User: A phenylalanine sits among valines and isoleucines at this site on an SbsA Ig-like domain-containing protein from Flavobacterium. How does an 83-residue minibinder meet it?

Target: MKKITLDPSIAAVVDIENIAHNERVVINFTSDANWVGDFAFKVYNSEKKNSEIVVVNALIVQDNQMTLTLEPAPQNIPDGTKYYEISSVSTKRLLFKGSLKINR

Starting binder: MSEKEEKIVKEAFKKYKKEIEELLKKSPNSRLGPVTLFEFGDRHKFFYATKFYNVDDEIFKKIQKIGKKFRKELKKKLKELEQ

This is the structural model for those sequences.
């Protein structure tokens, strides 16, 4: 099991790749403490974040588990390589980021 | 996190992962992706990022219950270390 030690100011990089066109993917972030507050999931066409893809109802938080659900195609997110971020709404802190790669 | 704390966290996760793997046998075509431990120095001392592919909703609800149990057991063991 890999361990990565983070500066609190640095988002954790979690790439979500090798998603087949019809594959449902769930990413579960399980912590020693409850996730408190509201969180936003955003998807961009590029790393520069100059074009946002609107995705709704993908992120659910229950106690110590934050769950990101990506439904199979046709999805909210087009095939190809996209980039995502999960941040705290109130603090604007970026918690998670990475690539989203959905194969055709 | 101290060496003693890290040992407790890794052992607890080993049990958590085993219980999840047993549940995934009941979900056809499901698979568990790589798991990474992230260590923070704030409200969250650590978290695991776990990827699930093609897991039935009913099975995933059971996985979430295991996650709550995992937190309770972990807090108990870490508190015992402080004594």
């Amino acid at each position: 099991m890999k361990k990565i030690t983070l500066d609190p100011s640095i988002a954790a990089v979690v790439d979500i790749e090798n998603i087949a066109h019809n594959e449902r993917v769930v990413i579960n972030f399980t912590s020693d403490a409850n996730w408190v507050g509201d969180f936003a999931f955003k998807v961009y066409n590029s790393e520069k974040k100059n074009s946002e893809i609107v995705v709704v109802n993908a992120l659910i938080v229950q106690d110590n588990q934050m769950t990101l659900t990506l439904e199979p195609a046709p999805q909210n997110i087009p095939d190809g390589t996209k980039y995502y971020e999960i941040s705290s709404v109130s603090t604007k802190r970026l918690l998670f980021k990475g690539s989203l790669k959905i194969n055709r | 996190m101290s060496e003693k704390e890290e040992k407790i966290v890794k052992e607890a996760f080993k049990k958590y992962k085993k219980e999840i793997e047993e549940l995934l046998k009941k979900s056809p075509n499901s698979r568990l992706g790589p798991v990474t431990l992230f260590e923070f120095g704030d409200r969250h001392k650590f978290f695991y990022a776990t990827k699930f592919y093609n897991v039935d909703d009913e099975i995933f609800k059971k996985i979430q219950k295991i996650g709550k149990k995992f937190r309770k057991e972990l807090k108990k063991k870490l508190k015992e270390l402080e004594q």

Advisor: That residue, the target's Phe29, lies against the binder's second strand, which pairs backbone to backbone with the target from Arg24 to Asp32. The binder's first strand pairs with the target's N-terminal segment, and two helices add contacts. Every structure and outcome here is predicted, and none is measured. Each mutant alters the template, meaning the best binder so far.

User: What happens with phenylalanine 40 to methionine plus tyrosine 48 to glycine, one in each strand?

Advisor: The pair is computed to be neutral, so the template stays. Met40 still rests on the target's Leu6. Gly48 loses the ring's contact with the target's Met1 but keeps the backbone pairing with Thr30, which needs no side chain.

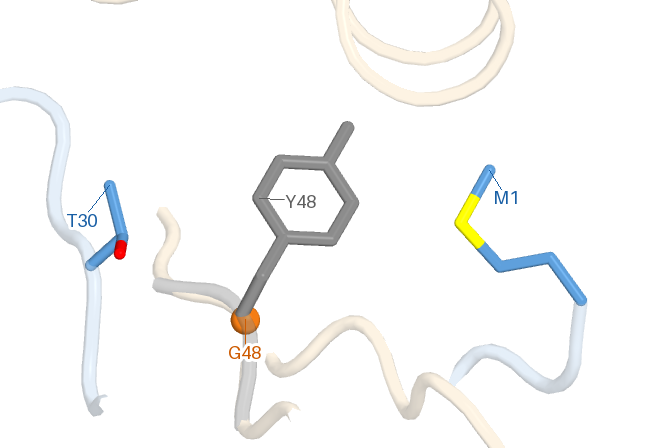
Tyrosine 48 to glycine near target Met1 and Thr30, with the old side chain gray, the new residue orange and the target blue. Only one of the repeated predictions is pictured each time, with dashes for its possible hydrogen bonds; a bond that most other predictions lack is treated as absent in the text.

User: And phenylalanine 52 to aspartate, in the second strand?

Advisor: That is computed to be strongly unfavorable and is dropped. Phe52 pairs with the target's Val26 and lies against Val26 and Asn28. The mutant has no reliable pose, so its contacts are unknown, but a charge may be costly on this partly nonpolar surface.

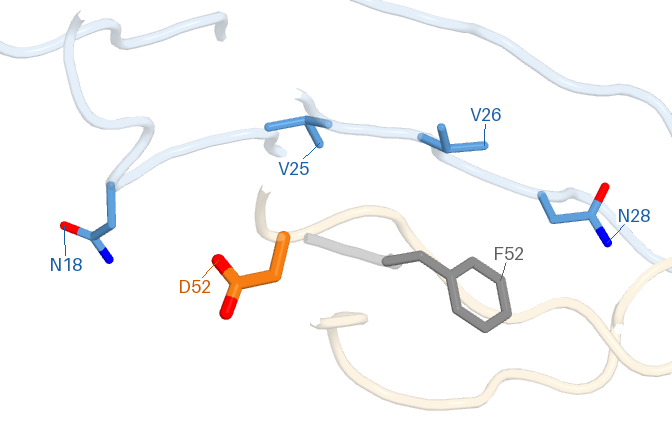
Phenylalanine 52 to aspartate, overlaid on the earlier pose, near target Val26 and Asn28.

User: What about threonine 36 to lysine, in the first strand?

Advisor: It comes out neutral and is not kept. Thr36 touches the target's Lys2 and Ile4, while lysine retains only Ile4, apparently at little cost.

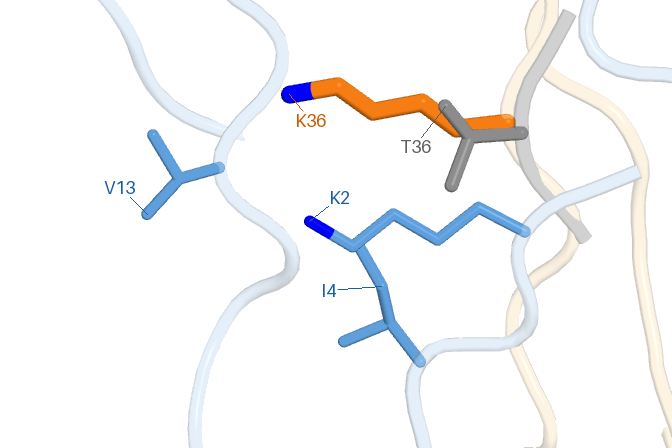
Threonine 36 to lysine, with target Lys2, Ile4 and Val13.

User: How does arginine 71 to methionine fare, in the second helix?

Advisor: This mutant is computed to be favorable and becomes the template. Arginine hydrogen-bonds to the target's Asn34 and the backbone of Asp32. Methionine instead settles against Thr30, Ser31 and Asp32, while the binder's Lys75 takes over the bond to Asp32. The gain may come from adding that packing while keeping the backbone satisfied.

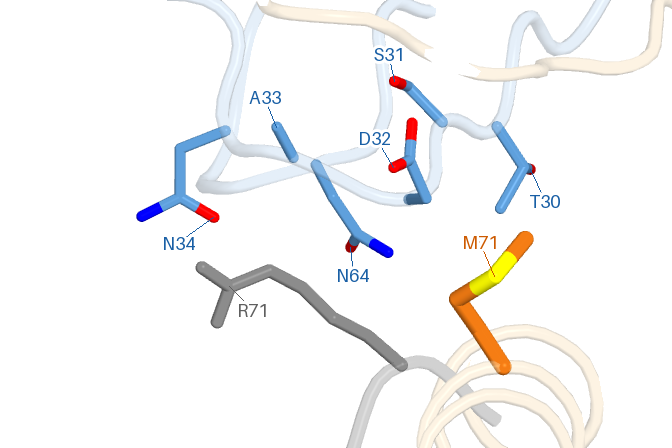
Arginine 71 to methionine, with target Thr30, Ser31, Asp32 and Asn34.

User: And lysine 51 to isoleucine, in the second strand?

Advisor: The change is computed to be favorable and is carried forward. Lysine touches the target's Ile27 and hydrogen-bonds to the backbone of Asp15. Isoleucine gives up that bond and contacts both Ile16 and Ile27. A branched, nonpolar side chain suits a strand and probably matches these neighbors better.

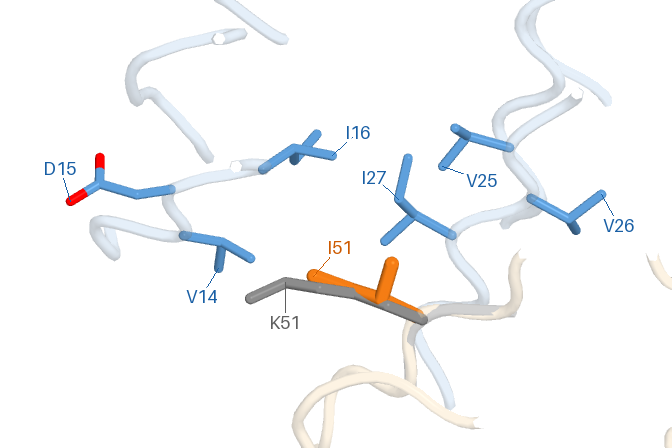
Lysine 51 to isoleucine, with target Asp15, Ile16 and Ile27.

User: Suppose phenylalanine 52 to aspartate comes with tyrosine 53 to arginine?

Advisor: Together they are computed to be strongly unfavorable, and both are discarded. Asp52 keeps the backbone pairing with the target's Val26. Arg53 gains a salt bridge to Glu23 and a hydrogen bond to the backbone of Asn18, but loses tyrosine's contact with Ile19. The first strand also loses hold of the target's Lys2. Aspartate fares badly alone, so arginine need not be at fault.

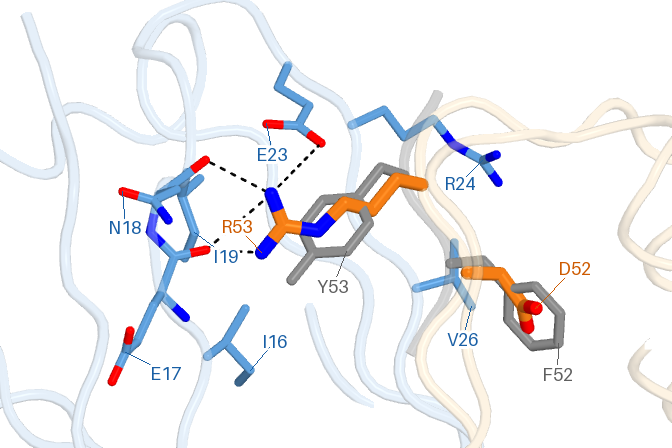
Tyrosine 53 to arginine and phenylalanine 52 to aspartate, with target Asn18, Ile19, Glu23 and Val26.

User: What of tyrosine 48 to phenylalanine with phenylalanine 52 to asparagine?

Advisor: The computed effect is strongly unfavorable, leaving the template unchanged. Both positions keep their backbone pairing. Phe48 loses side-chain contact with the target's Thr30, and Asn52 adds a hydrogen bond to the backbone of Val26. Since an earlier mutant tolerates glycine at 48, polarity at 52 is the likelier problem, though it is not isolated here.

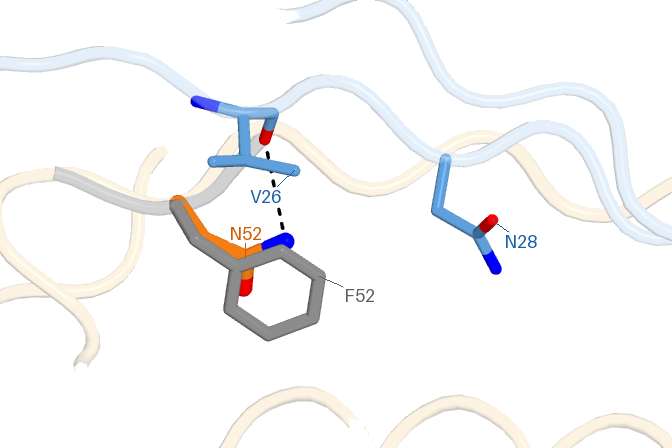
Phenylalanine 52 to asparagine, with target Val26 and Asn28.

User: And aspartate 57 to glutamate, in the second helix?

Advisor: No real change is computed, so aspartate stays. Its salt bridge to the target's Arg24 disappears, and glutamate finds no lasting partner. That bridge seems to contribute little.

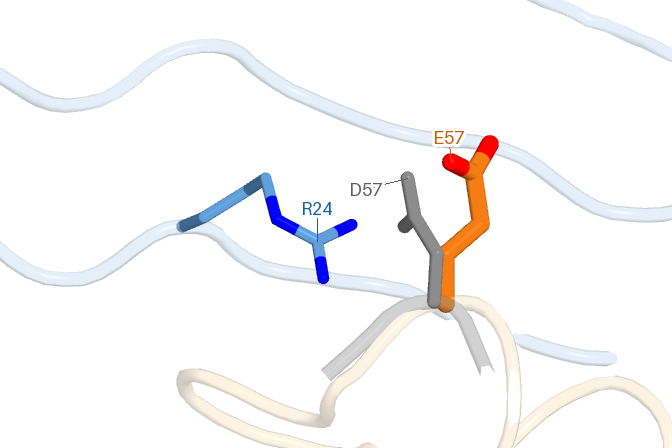
Aspartate 57 to glutamate, with target Arg24.

User: What does valine 55 to alanine do, in the loop after the second strand?

Advisor: It is computed to be unfavorable and is set aside. Valine only grazes the target's Arg24 and Val26, while alanine makes a backbone hydrogen bond to Arg24. The binder's Gln64 also loses contact with the target's Gln65. Valine may help seat the neighboring helix, but the contacts give no clear cause.

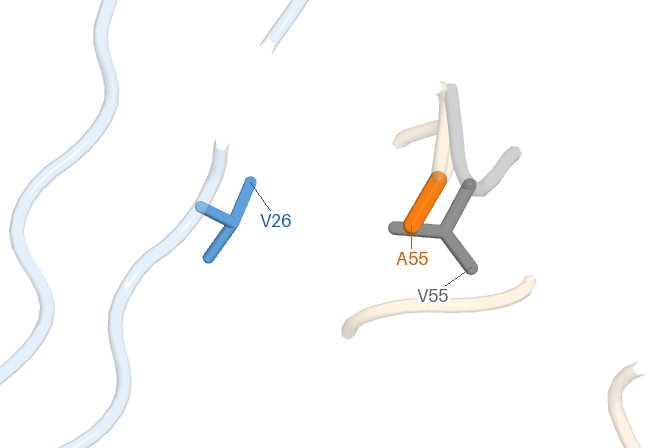
Valine 55 to alanine, with target Val26.

User: How about glutamate 6 to valine, in the first helix?

Advisor: This one is computed to be neutral and is not adopted. A salt bridge to the target's Lys3 gives way to a faint touch, suggesting that this charge pair is dispensable.

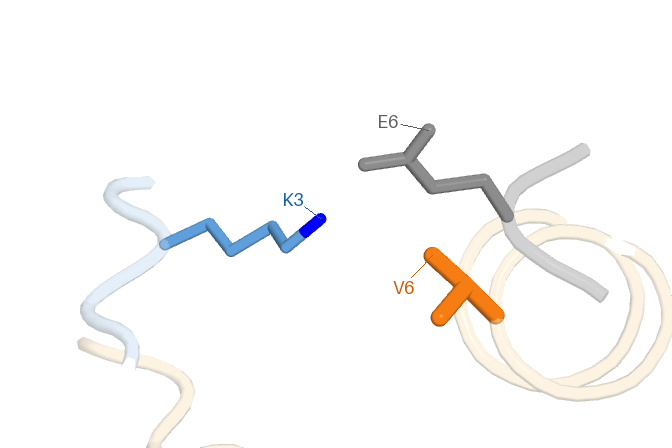
Glutamate 6 to valine, with target Lys3.

User: And glutamine 64 to arginine with lysine 68 to glutamine, in the second helix?

Advisor: The mutant is computed to be level with the template, which stands. Arg64 trades a hydrogen bond to the target's Thr67 for bonds to Gln62 and Gln65. Gln68 replaces a salt bridge to the target's Asp63 with a hydrogen bond to Asn64. This polar patch seems to accept alternative partners.

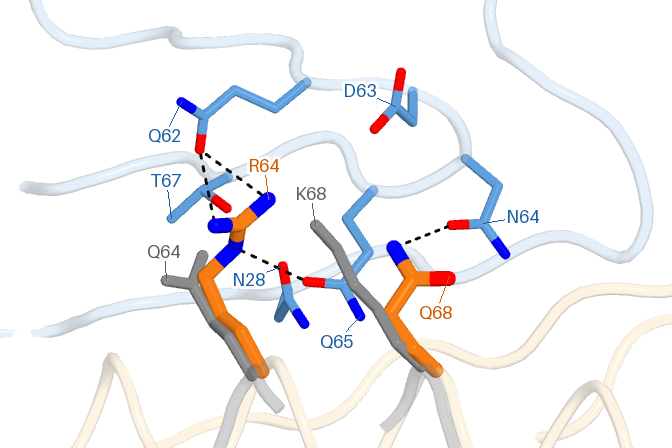
Glutamine 64 to arginine and lysine 68 to glutamine, with target Gln62, Asp63, Asn64, Gln65 and Thr67.

User: What follows from phenylalanine 38 to methionine, in the first strand, plus phenylalanine 52 to glutamine?

Advisor: The combination is computed to be strongly unfavorable and is rejected. Phe38 nestles among the target's Ile4, Leu6, Ala12 and Val14, whereas methionine just brushes Ala12, and the strand loses contacts with Lys2 and Ile4. Gln52 keeps the backbone pairing but is again polar. Either mutation could be responsible.

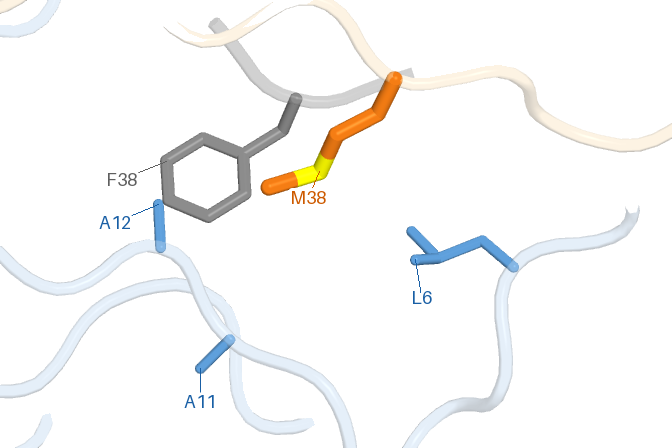
Phenylalanine 38 to methionine, with the old binder overlaid on the new pose, near target Leu6 and Ala12.

User: And asparagine 54 to isoleucine, just past the second strand?

Advisor: Isoleucine is computed to be unfavorable, so asparagine remains. Backbone pairing with the target's Arg24 survives and a contact with Val26 appears. However, asparagine's side-chain hydrogen bond to the Arg24 backbone is lost, as is its contact with Glu23. That bond probably helps fasten the end of the paired strands.

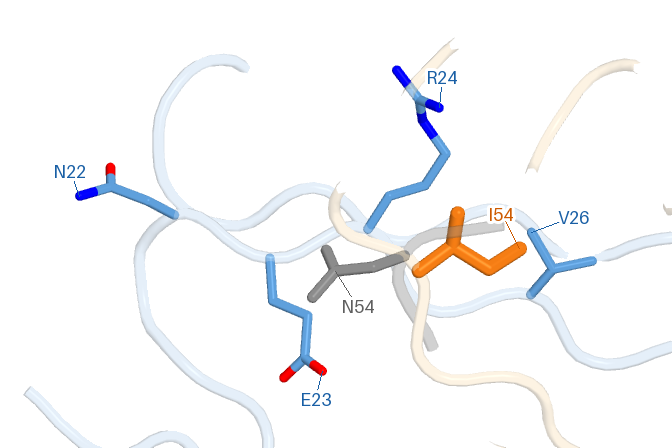
Asparagine 54 to isoleucine, with target Glu23, Arg24 and Val26.

User: What about lysine 45 to asparagine, in the loop before the second strand, with phenylalanine 52 to leucine?

Advisor: This pair is computed to be favorable, and both enter the template. Position 45 goes from a backbone hydrogen bond with the target's Asp32 to slight contact, and Leu52 pairs with Val26 as before. The contacts do not explain the gain, and neither mutation can be credited alone. Still, leucine is tolerated where every mutant with a polar replacement fares badly, suggesting that 52 needs nonpolar character but no ring.

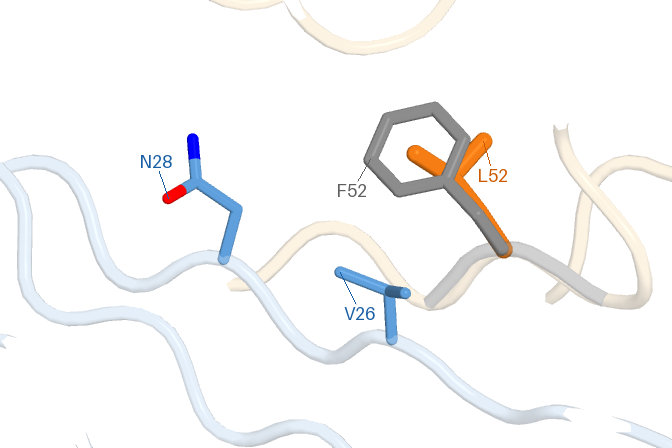
Phenylalanine 52 to leucine, with target Val26 and Asn28.

User: And glycine 41 to leucine, just after the first strand?

Advisor: The computed result is neutral, and glycine is retained. Leucine preserves the backbone bond to the target's Leu6 and adds contact with Thr5, while the binder's Glu39 stops resting on Lys3. There seems to be room for a side chain, but little reward.

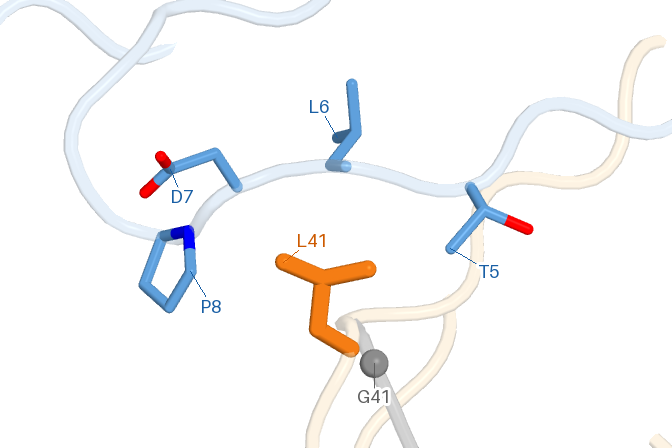
Glycine 41 to leucine, with target Thr5 and Leu6.

User: What if the charge is reversed, with aspartate 57 to lysine?

Advisor: That is computed to make little difference, and the template holds. The salt bridge to the target's Arg24 goes, and lysine only skims Arg24 and Glu71. As with glutamate, losing the bridge appears harmless.

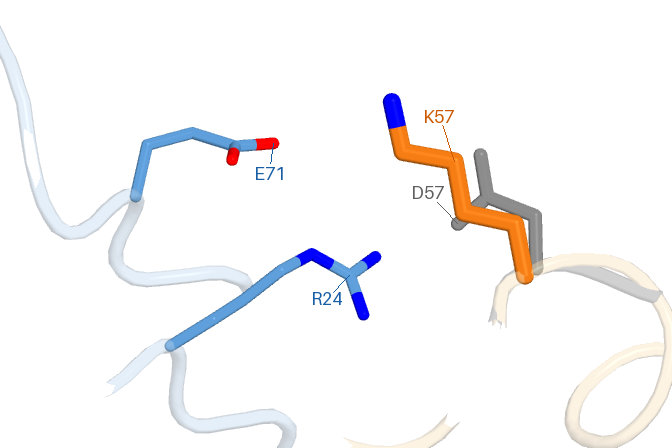
Aspartate 57 to lysine, with target Arg24 and Glu71.

User: And alanine 49 to valine, in the second strand?

Advisor: Valine is computed to be favorable and is kept. It touches the same target residues as alanine, Val14 and Phe29. Its extra methyl groups probably fill the space more snugly, and its branching favors a strand.

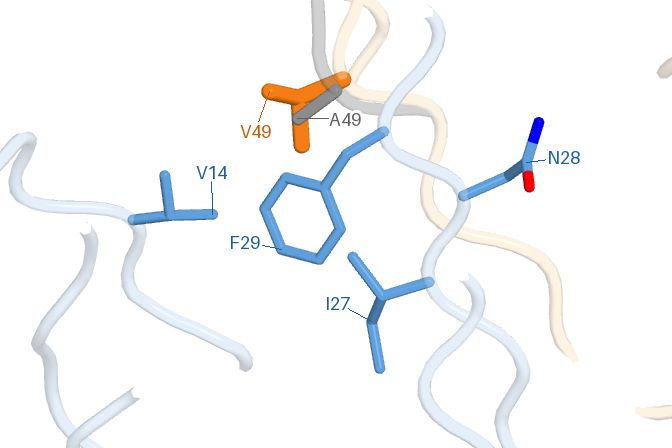
Alanine 49 to valine, with target Val14, Ile27 and Phe29.

User: Which design is best overall?

Advisor: The one carrying lysine 45 to asparagine, alanine 49 to valine, lysine 51 to isoleucine, phenylalanine 52 to leucine and arginine 71 to methionine. It is computed to be far more favorable than the start, with a confidently predicted interface.

Final binder: MSEKEEKIVKEAFKKYKKEIEELLKKSPNSRLGPVTLFEFGDRHNFFYVTILYNVDDEIFKKIQKIGKKFMKELKKKLKELEQ

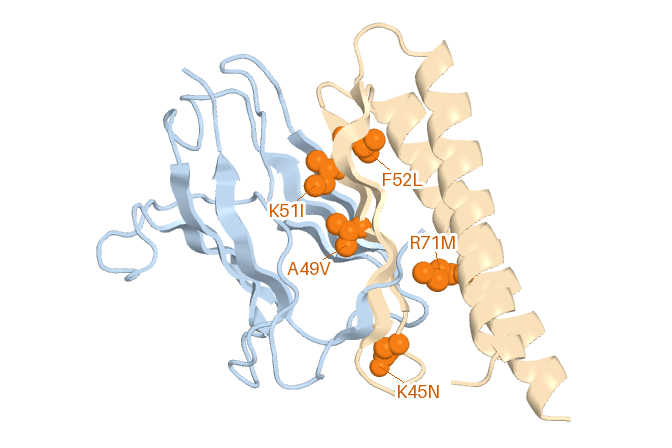
The final complex, with the target pale blue, the binder pale orange and the changed side chains as orange spheres.

User: So what does this target want from a binder?

Advisor: The predictions favor two strands paired with the target's backbone and lined with nonpolar side chains. In the binder's second strand, they favor valine at 49 against the target's Val14 and Phe29, isoleucine at 51 against Ile16 and Ile27, and leucine or phenylalanine at 52 opposite Val26. Beyond it, they favor asparagine at 54 to bond with the target's Arg24 backbone, valine at 55, and methionine at 71 over the target's Thr30 to Asp32. The binder's Phe38 and Tyr53 look worth keeping for their nonpolar contacts, though neither is changed alone.

The binder's salt bridges from positions 6, 57 and 68 appear optional. The predictions argue against shrinking 55 to alanine, losing the hydrogen-bonding side chain at 54 and, above all, placing a charged or polar residue at 52.